The target was RidA from Actinomycetes, a YjgF/YER057c/UK114 family deaminase that clears reactive enamine intermediates.

Target sequence: MSREIVAPPHMRDLVTGLRYAPAVRIGDELHVSGQVGRDERMAVVAGSLEDHIAAAFDNLGAVVAAAGGSLADVYELTTYHVDIAAQMPVFAAVKQRYFGDPATLPAWTAVGVTALASPDFLVEIAARAHLA

The site centred on a helix rich in alanine and the glycine-containing loop after it. A 76-residue minibinder met this surface with its second and third helices.

Starting binder: SVAYYIRYFERLGRLAERVPDDEVLSRMLARFYRKGMRIAATTPDRAEAERKLARLKPQFEQAFGDYLRYVRPDLQ

Computed backbone of the complex, before any changes:
């Protein structure tokens, strides 16, 4: 099976400039790179923790939509959190806005980390989706 | 009725042919067309087929909503 790089329009410069794929599709499986709290201009969303987390989920939605799917197709989440104990109540509330349907809840692993790739990022959301 | 849902998903297949330059939309429409036709072809009990197709419709609506929100916000 060949692989396909998947990028929504605002992330296409990541492929050429930073040399990684926002997601890779192999057959019906979509492997989504970790999404962080950036806006559509790729700037850090720094106003509130809630907005920062929501931006990461919006980016996940955009990547899956670029493959022709939706968040209902996501079956696995792995999330990485700076200061997970303080972050988790806010994260869980925001997550409910994106993954609130009991019929399509993904498997979920959440871990605390000392740091992400930039000190400006407080959350990273990796995912897998099945597009069949 | 099951006939209503079958026509609904058949229409998505026809719409996919009308948007050849929008690869994301075309793939999404074709995907839900194929899923709908597969349910119709593999579920001989009409009530069960109707239930499966009725559950598929909101999944398409979510995919289309995410497409509008994230891929083509200019169309809203």
């Amino acid at each position: 099976m060949s692989r396909e790089i998947v990028a929504p329009p605002h992330m296409r410069d990541l492929v050429t400039g930073l040399r990684y794929a926002p997601a890779v599709r192999i057959g019906d499986e979509l492997h989504v790179s970790g999404q962080v709290g950036r806006d559509e201009r790729m700037a850090v969303v720094a106003g509130s923790l809630e907005d920062h987390i929501a931006a990461a989920f919006d980016n996940l939605g955009a990547v899956v939509a670029a493959a022709g799917g939706s968040l209902a197709d996501v079956y696995e989440l792995t999330t990485y959190h700076v200061d997970i104990a303080a972050q988790m109540p806010v994260f869980a509330a925001v997550k409910q806005r994106y993954f609130g349907d009991p019929a399509t809840l993904p498997a979920w692993t959440a871990v605390g980390v000392t740091a992400l790739a930039s000190p400006d990022f407080l959350v990273e959301i990796a995912a897998r989706a099945h597009l069949a | 009725s099951v006939a209503y849902y079958i026509r609904y998903f058949e229409r998505l297949g026809r719409l996919a042919e009308r948007v050849p330059d929008d690869e994301v939309l075309s793939r999404m429409l074709a995907r839900f067309y194929r899923k709908g036709m597969r349910i119709a072809a593999t579920t001989p009990d009409r009530a069960e087929a109707e239930r499966k197709l009725a559950r598929l419709k909101p999944q398409f609506e979510q995919a289309f909503g995410d497409y509008l929100r994230y891929v083509r916000p200019d169309l809203q």

All structures and binding effects described here were computed, not measured. Each mutant was made by substituting binder residues in the best design so far.

## Mutant 1

In the third helix, Gln62 to Arg was paired with Val71 to Ile. The glutamine had rested on target Ser70, the valine on target Ala65. In the predictions, this looked like a far better binder than the start, and both substitutions were kept. Ile71 reached target Ala65 and Ala66, while Arg62 only grazed the surface. Added hydrophobic contact may have helped, though neither substitution was tested alone.

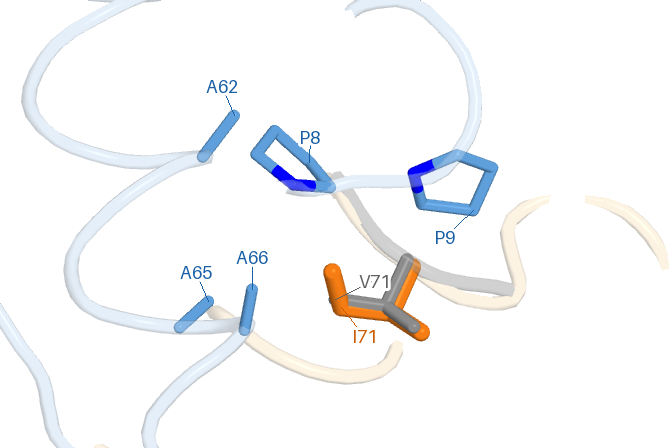
Val71 to Ile near target Ala65 and Ala66, with the old side chain gray, the new one orange and target residues blue. Only one of the repeated predictions is pictured each time, with dashes for its possible hydrogen bonds; the text counts only contacts that most of the models share.

## Mutant 2

Lys35 to Trp replaced a second-helix residue that hydrogen-bonded to the backbone of target Ala132. The predicted result was a looser partner, which was set aside. Tryptophan merely brushed target Asp73, and binder Arg27 lost its salt bridge to target Glu4, suggesting that bulk could not replace these polar links.

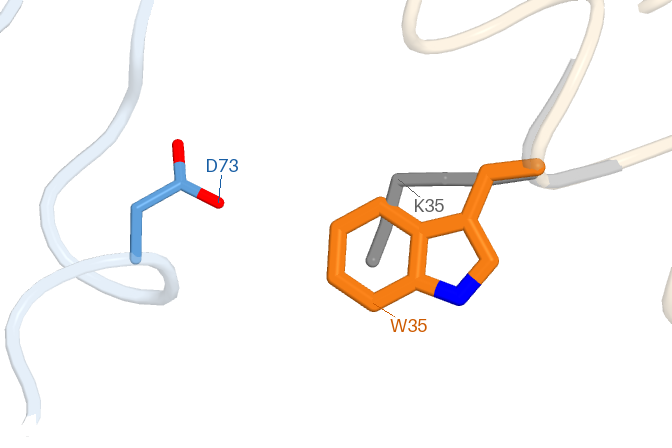
Lys35 to Trp near target Asp73, with the old binder laid onto the new pose.

## Mutant 3

Ala63 to Asp altered a third-helix residue that lightly touched the target loop from Gly68 to Ser70. The target was expected to be held more weakly, so alanine stayed. Aspartate met target Gly69 and hydrogen-bonded to Ser70, but crowding or repulsion from target Asp73 probably outweighed those gains.

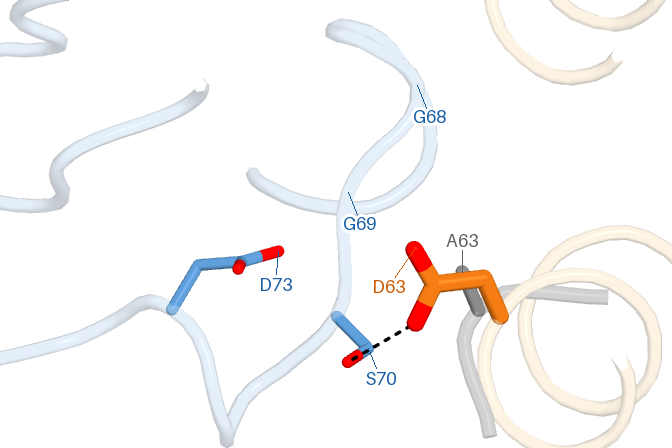
Ala63 to Asp beside target Gly69, Ser70 and Asp73.

## Mutant 4

Asp66 to Gly removed a third-helix side chain that skimmed target Ala65, Ser70 and Leu71. Predicted binding fell steeply, and the mutant was dropped. No reliable bound arrangement emerged. Glycine may have loosened the helix, since such faint contacts hardly explained the loss.

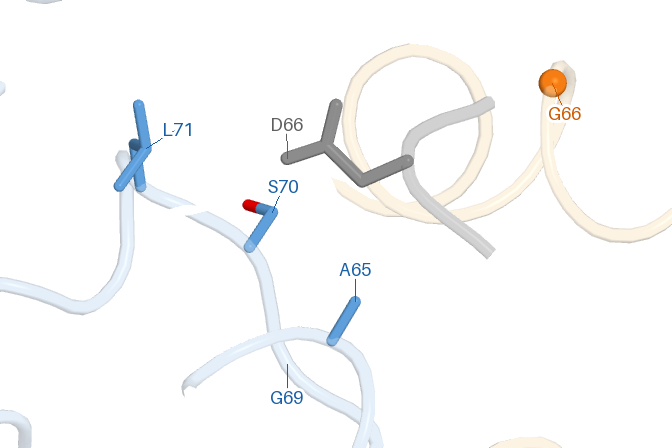
Asp66 to Gly, laid onto the earlier pose, near target Ala65, Ser70 and Leu71.

## Mutant 5

Ala63 to Glu put a longer acid where alanine had grazed the target loop. This was modelled as a far worse binder than the best design so far and was discarded. Its placement was uncertain, but glutamate plausibly brought too much bulk and negative charge near target Asp73.

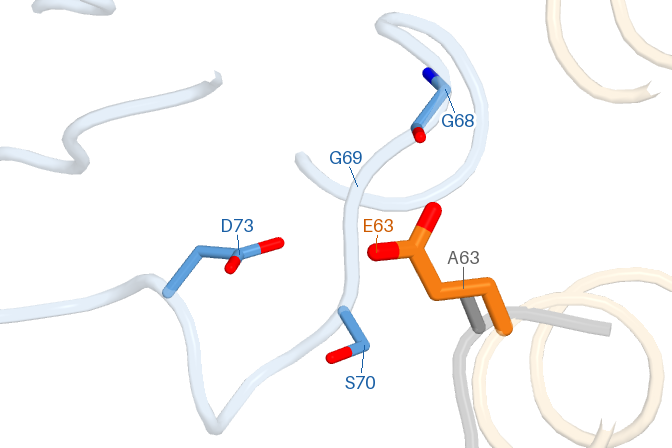
Ala63 to Glu beside target Gly69, Ser70 and Asp73.

## Mutant 6

Tyr70 to Asn removed a third-helix ring that lay across target Asp58, Gly61, Ala62 and Ala65 and hydrogen-bonded to Asp58. A much looser partner was predicted, so tyrosine remained. Asparagine reached only target Ala62, and binder Arg69 lost its salt bridge to target Asp58. The short amide apparently could not cover this helix face.

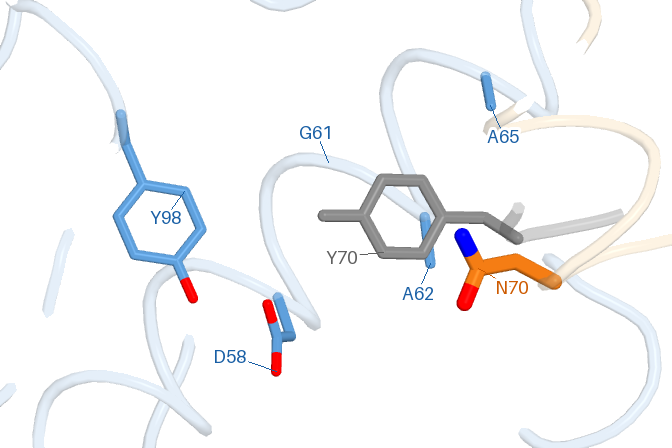
Tyr70 to Asn over target Asp58, Gly61, Ala62 and Ala65.

## Mutant 7

Ala63 to Gly deleted the methyl group beside target Gly68, Gly69 and Ser70. The target was predicted to be held more tightly, making this the best design so far. Gly63 itself made only light contact, but binder Gln59 gained a backbone hydrogen bond to target Ser70, and binder Ile71 reached target Pro9. The helix had probably settled closer to the loop.

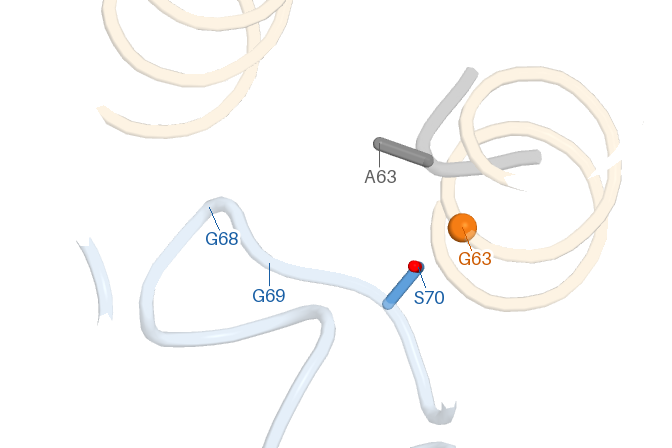
Ala63 to Gly facing target Gly68, Gly69 and Ser70.

## Mutant 8

Gly63 to Thr came with Ile71 to Val. Glycine had skimmed the target loop, while isoleucine lay against target Pro8, Pro9 and Ala66. Computed binding went down, and neither was kept. Thr63 pressed on target Gly69, Val71 missed the prolines, and binder Gln59 lost its hydrogen bond. Either crowding or shorter reach could have been responsible.

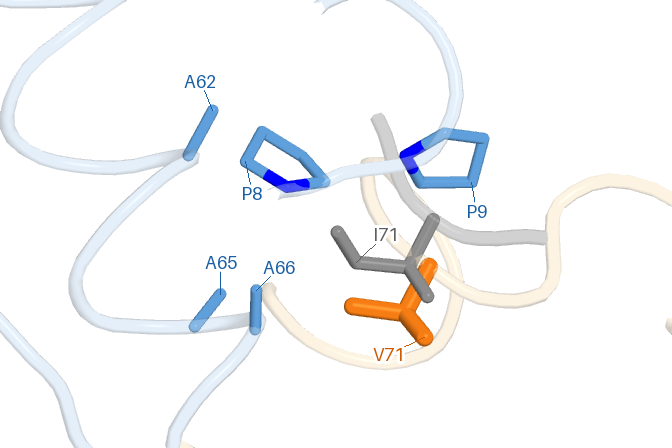
Ile71 to Val near target Pro8, Pro9, Ala65 and Ala66.

## Mutant 9

Arg55 to His and Asp66 to Asn both changed the third helix, where arginine had brushed target Ala103 and aspartate had rested on target Gly61. The pair looked like a far worse binder in the predictions and was abandoned. Without a dependable pose, the contacts offered no explanation.

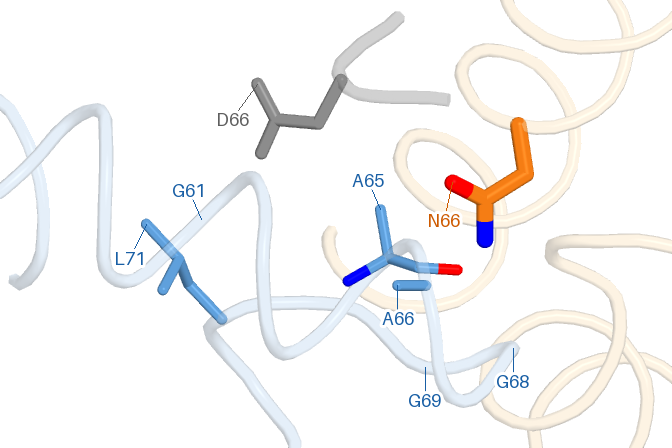
Asp66 to Asn, laid onto the earlier pose, near target Gly61, Ala65 and Leu71.

## Mutant 10

Phe32 to Met, in the second helix, accompanied Gly63 to Leu. Both old residues had lightly touched the loop around target Ser70. The mutant was computed to be a much looser partner and was not retained. Met32 made no lasting contact, Leu63 sat on target Gly69 and Ser70, and the binder shifted, losing its Gln59 contacts. Leucine may have acted as a wedge.

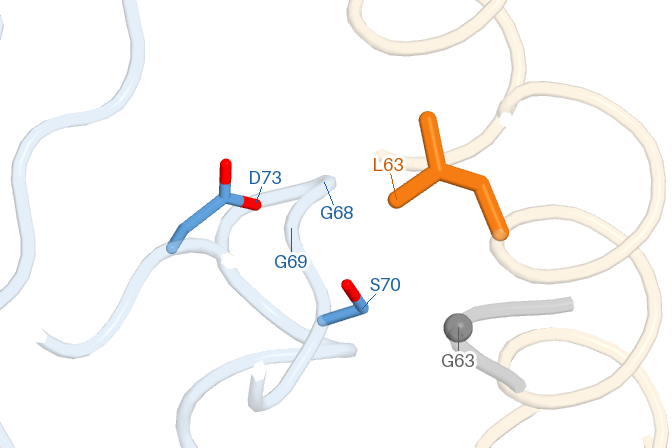
Gly63 to Leu against target Gly68, Gly69 and Ser70.

## Mutant 11

Arg11 to Glu reversed a first-helix charge that had no stable contact with the target. The predicted hold was far weaker, so arginine stayed. Glutamate made no stable contact either, leaving the result unexplained by the interface. Altered folding or long-range repulsion remained possible causes.

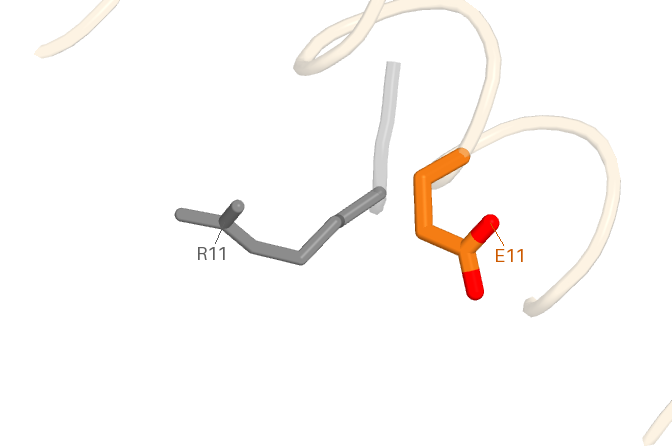
Arg11 to Glu, with no target residue close enough to draw.

## Mutant 12

Met28 to Thr shortened a second-helix side chain lying on target Ala65 and Gly68. Predicted binding declined, and methionine was retained. Threonine hydrogen-bonded to the backbone of target Gly68 but missed Ala65, and binder Val24 came off target Ala66. Nonpolar reach seemed worth more than the new bond.

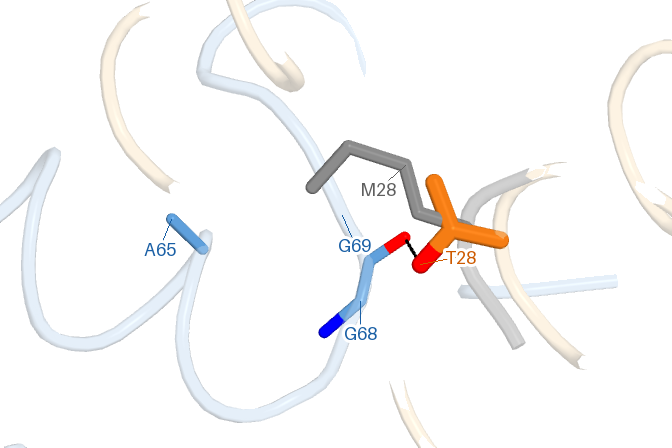
Met28 to Thr near target Ala65, Gly68 and Gly69.

## Mutant 13

Arg55 to Lys was combined with Arg62 to Tyr. The first arginine had grazed target Ala103, and the second had leaned on target Tyr98. Modelled as a far worse binder, this mutant was dropped. Lys55 found no steady partner, Tyr62 only skimmed target Leu71 and Tyr98, and binder Gln59 lost its contacts. Those losses may have mattered, but could not be assigned to either substitution.

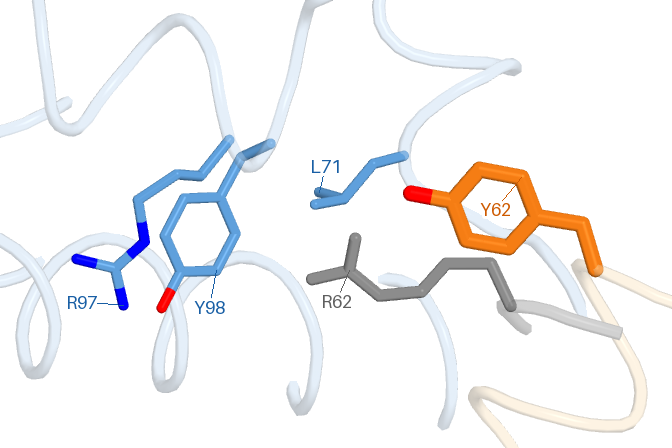
Arg62 to Tyr near target Leu71, Arg97 and Tyr98.

## Mutant 14

Arg31 to Gln was joined by Tyr70 to Lys. From the second helix, arginine had formed a salt bridge with target Asp73 and hydrogen bonds to the backbone of Leu131 and Ala132. Tyrosine had covered target His10, Glu40, Asp58 and Ala62. A far looser partner was predicted, and both old residues stayed. No convincing pose was found, perhaps because two anchors had gone at once.

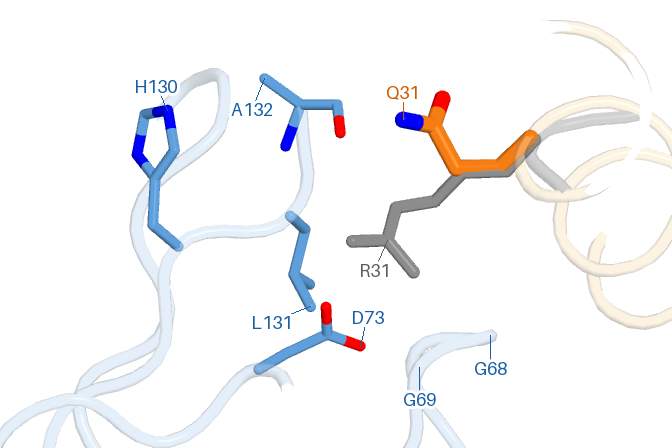
Arg31 to Gln, laid onto the earlier pose, near target Asp73, Leu131 and Ala132.

## Mutant 15

Arg62 to Gln restored a starting residue, alongside Asp66 to Phe. Arginine had contacted target Tyr98, and aspartate target Gly61. The target was expected to be held more tightly, and both substitutions were carried forward. Phe66 spread across target Asp58, Gly61, Leu71 and Tyr98, while Gln62 hydrogen-bonded to the backbone of target Leu71. Aromatic packing and the polar bond could both have contributed.

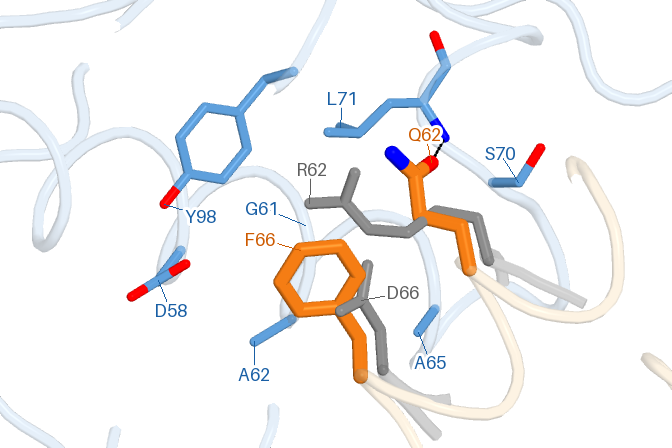
Asp66 to Phe and Arg62 to Gln near target Asp58, Gly61, Leu71 and Tyr98.

## Mutant 16

Arg55 to Tyr was paired with Gly63 to Leu. Arginine by then formed a salt bridge with target Asp101 and rested on Ala103, while glycine still skimmed the target loop. Computed binding dropped sharply, and neither was adopted. Tyr55 hydrogen-bonded to target Asp101, Leu63 pressed against the loop, and binder Gln62 lost its hydrogen bond. Crowding, the lost charge pair or both were likely causes.

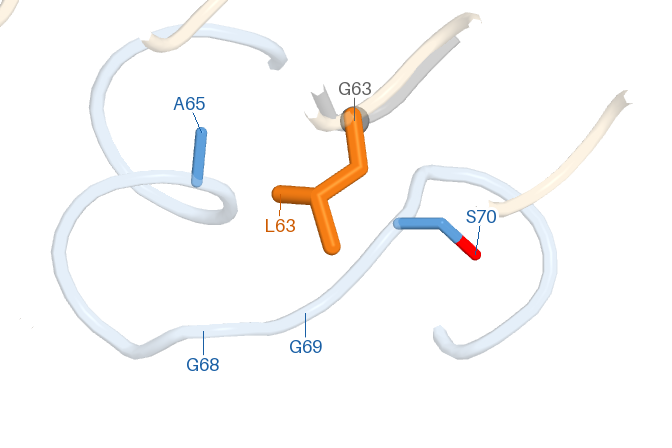
Gly63 to Leu against target Ala65, Gly68, Gly69 and Ser70.

## Mutant 17

Phe66 to Ser came with Arg69 to Tyr, one helical turn along. Phenylalanine had covered target Asp58, Gly61, Leu71 and Tyr98, and arginine had paired with the charge of Asp58. This looked like a worse binder in the predictions and was set aside. Ser66 scarcely reached the target helix, and Tyr69 lay on target Glu40, which apparently did not repay the lost packing and salt bridge.

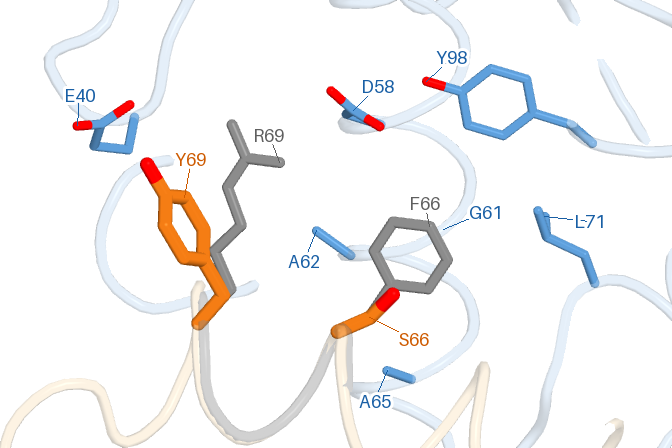
Phe66 to Ser and Arg69 to Tyr near target Glu40, Asp58, Leu71 and Tyr98.

## What the predictions favored

Mutant 15 was the best design overall, predicted to bind far better than the start and with a confidently modelled interface. It carried Ala63 to Gly, Asp66 to Phe and Val71 to Ile.

Final binder: SVAYYIRYFERLGRLAERVPDDEVLSRMLARFYRKGMRIAATTPDRAEAERKLARLKPQFEQGFGFYLRYIRPDLQ

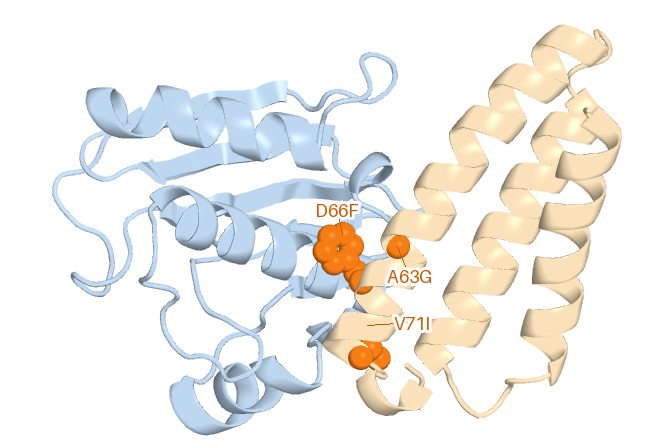
The final complex, with the target pale blue, the binder pale orange and side chains that differ from the start as orange spheres.

The predictions favored large hydrophobic or aromatic binder residues over the target helix: Met28, Phe66, Tyr70 and Ile71. Opposite the target loop they preferred the smallest residue, binder Gly63. Around this core, binder Arg27, Arg31, Arg55 and Arg69 paired with target Glu4, Asp73, Asp101 and Asp58 respectively, and binder Gln62 bonded to the target backbone. Among these interface positions, only 28, 63 and 70 had their preferred residue supported by single substitutions.

The predictions argued against bulk or negative charge at binder position 63, short polar residues at 28 and 70, glycine at 66, tryptophan at 35 and, even away from the interface, glutamate at 11.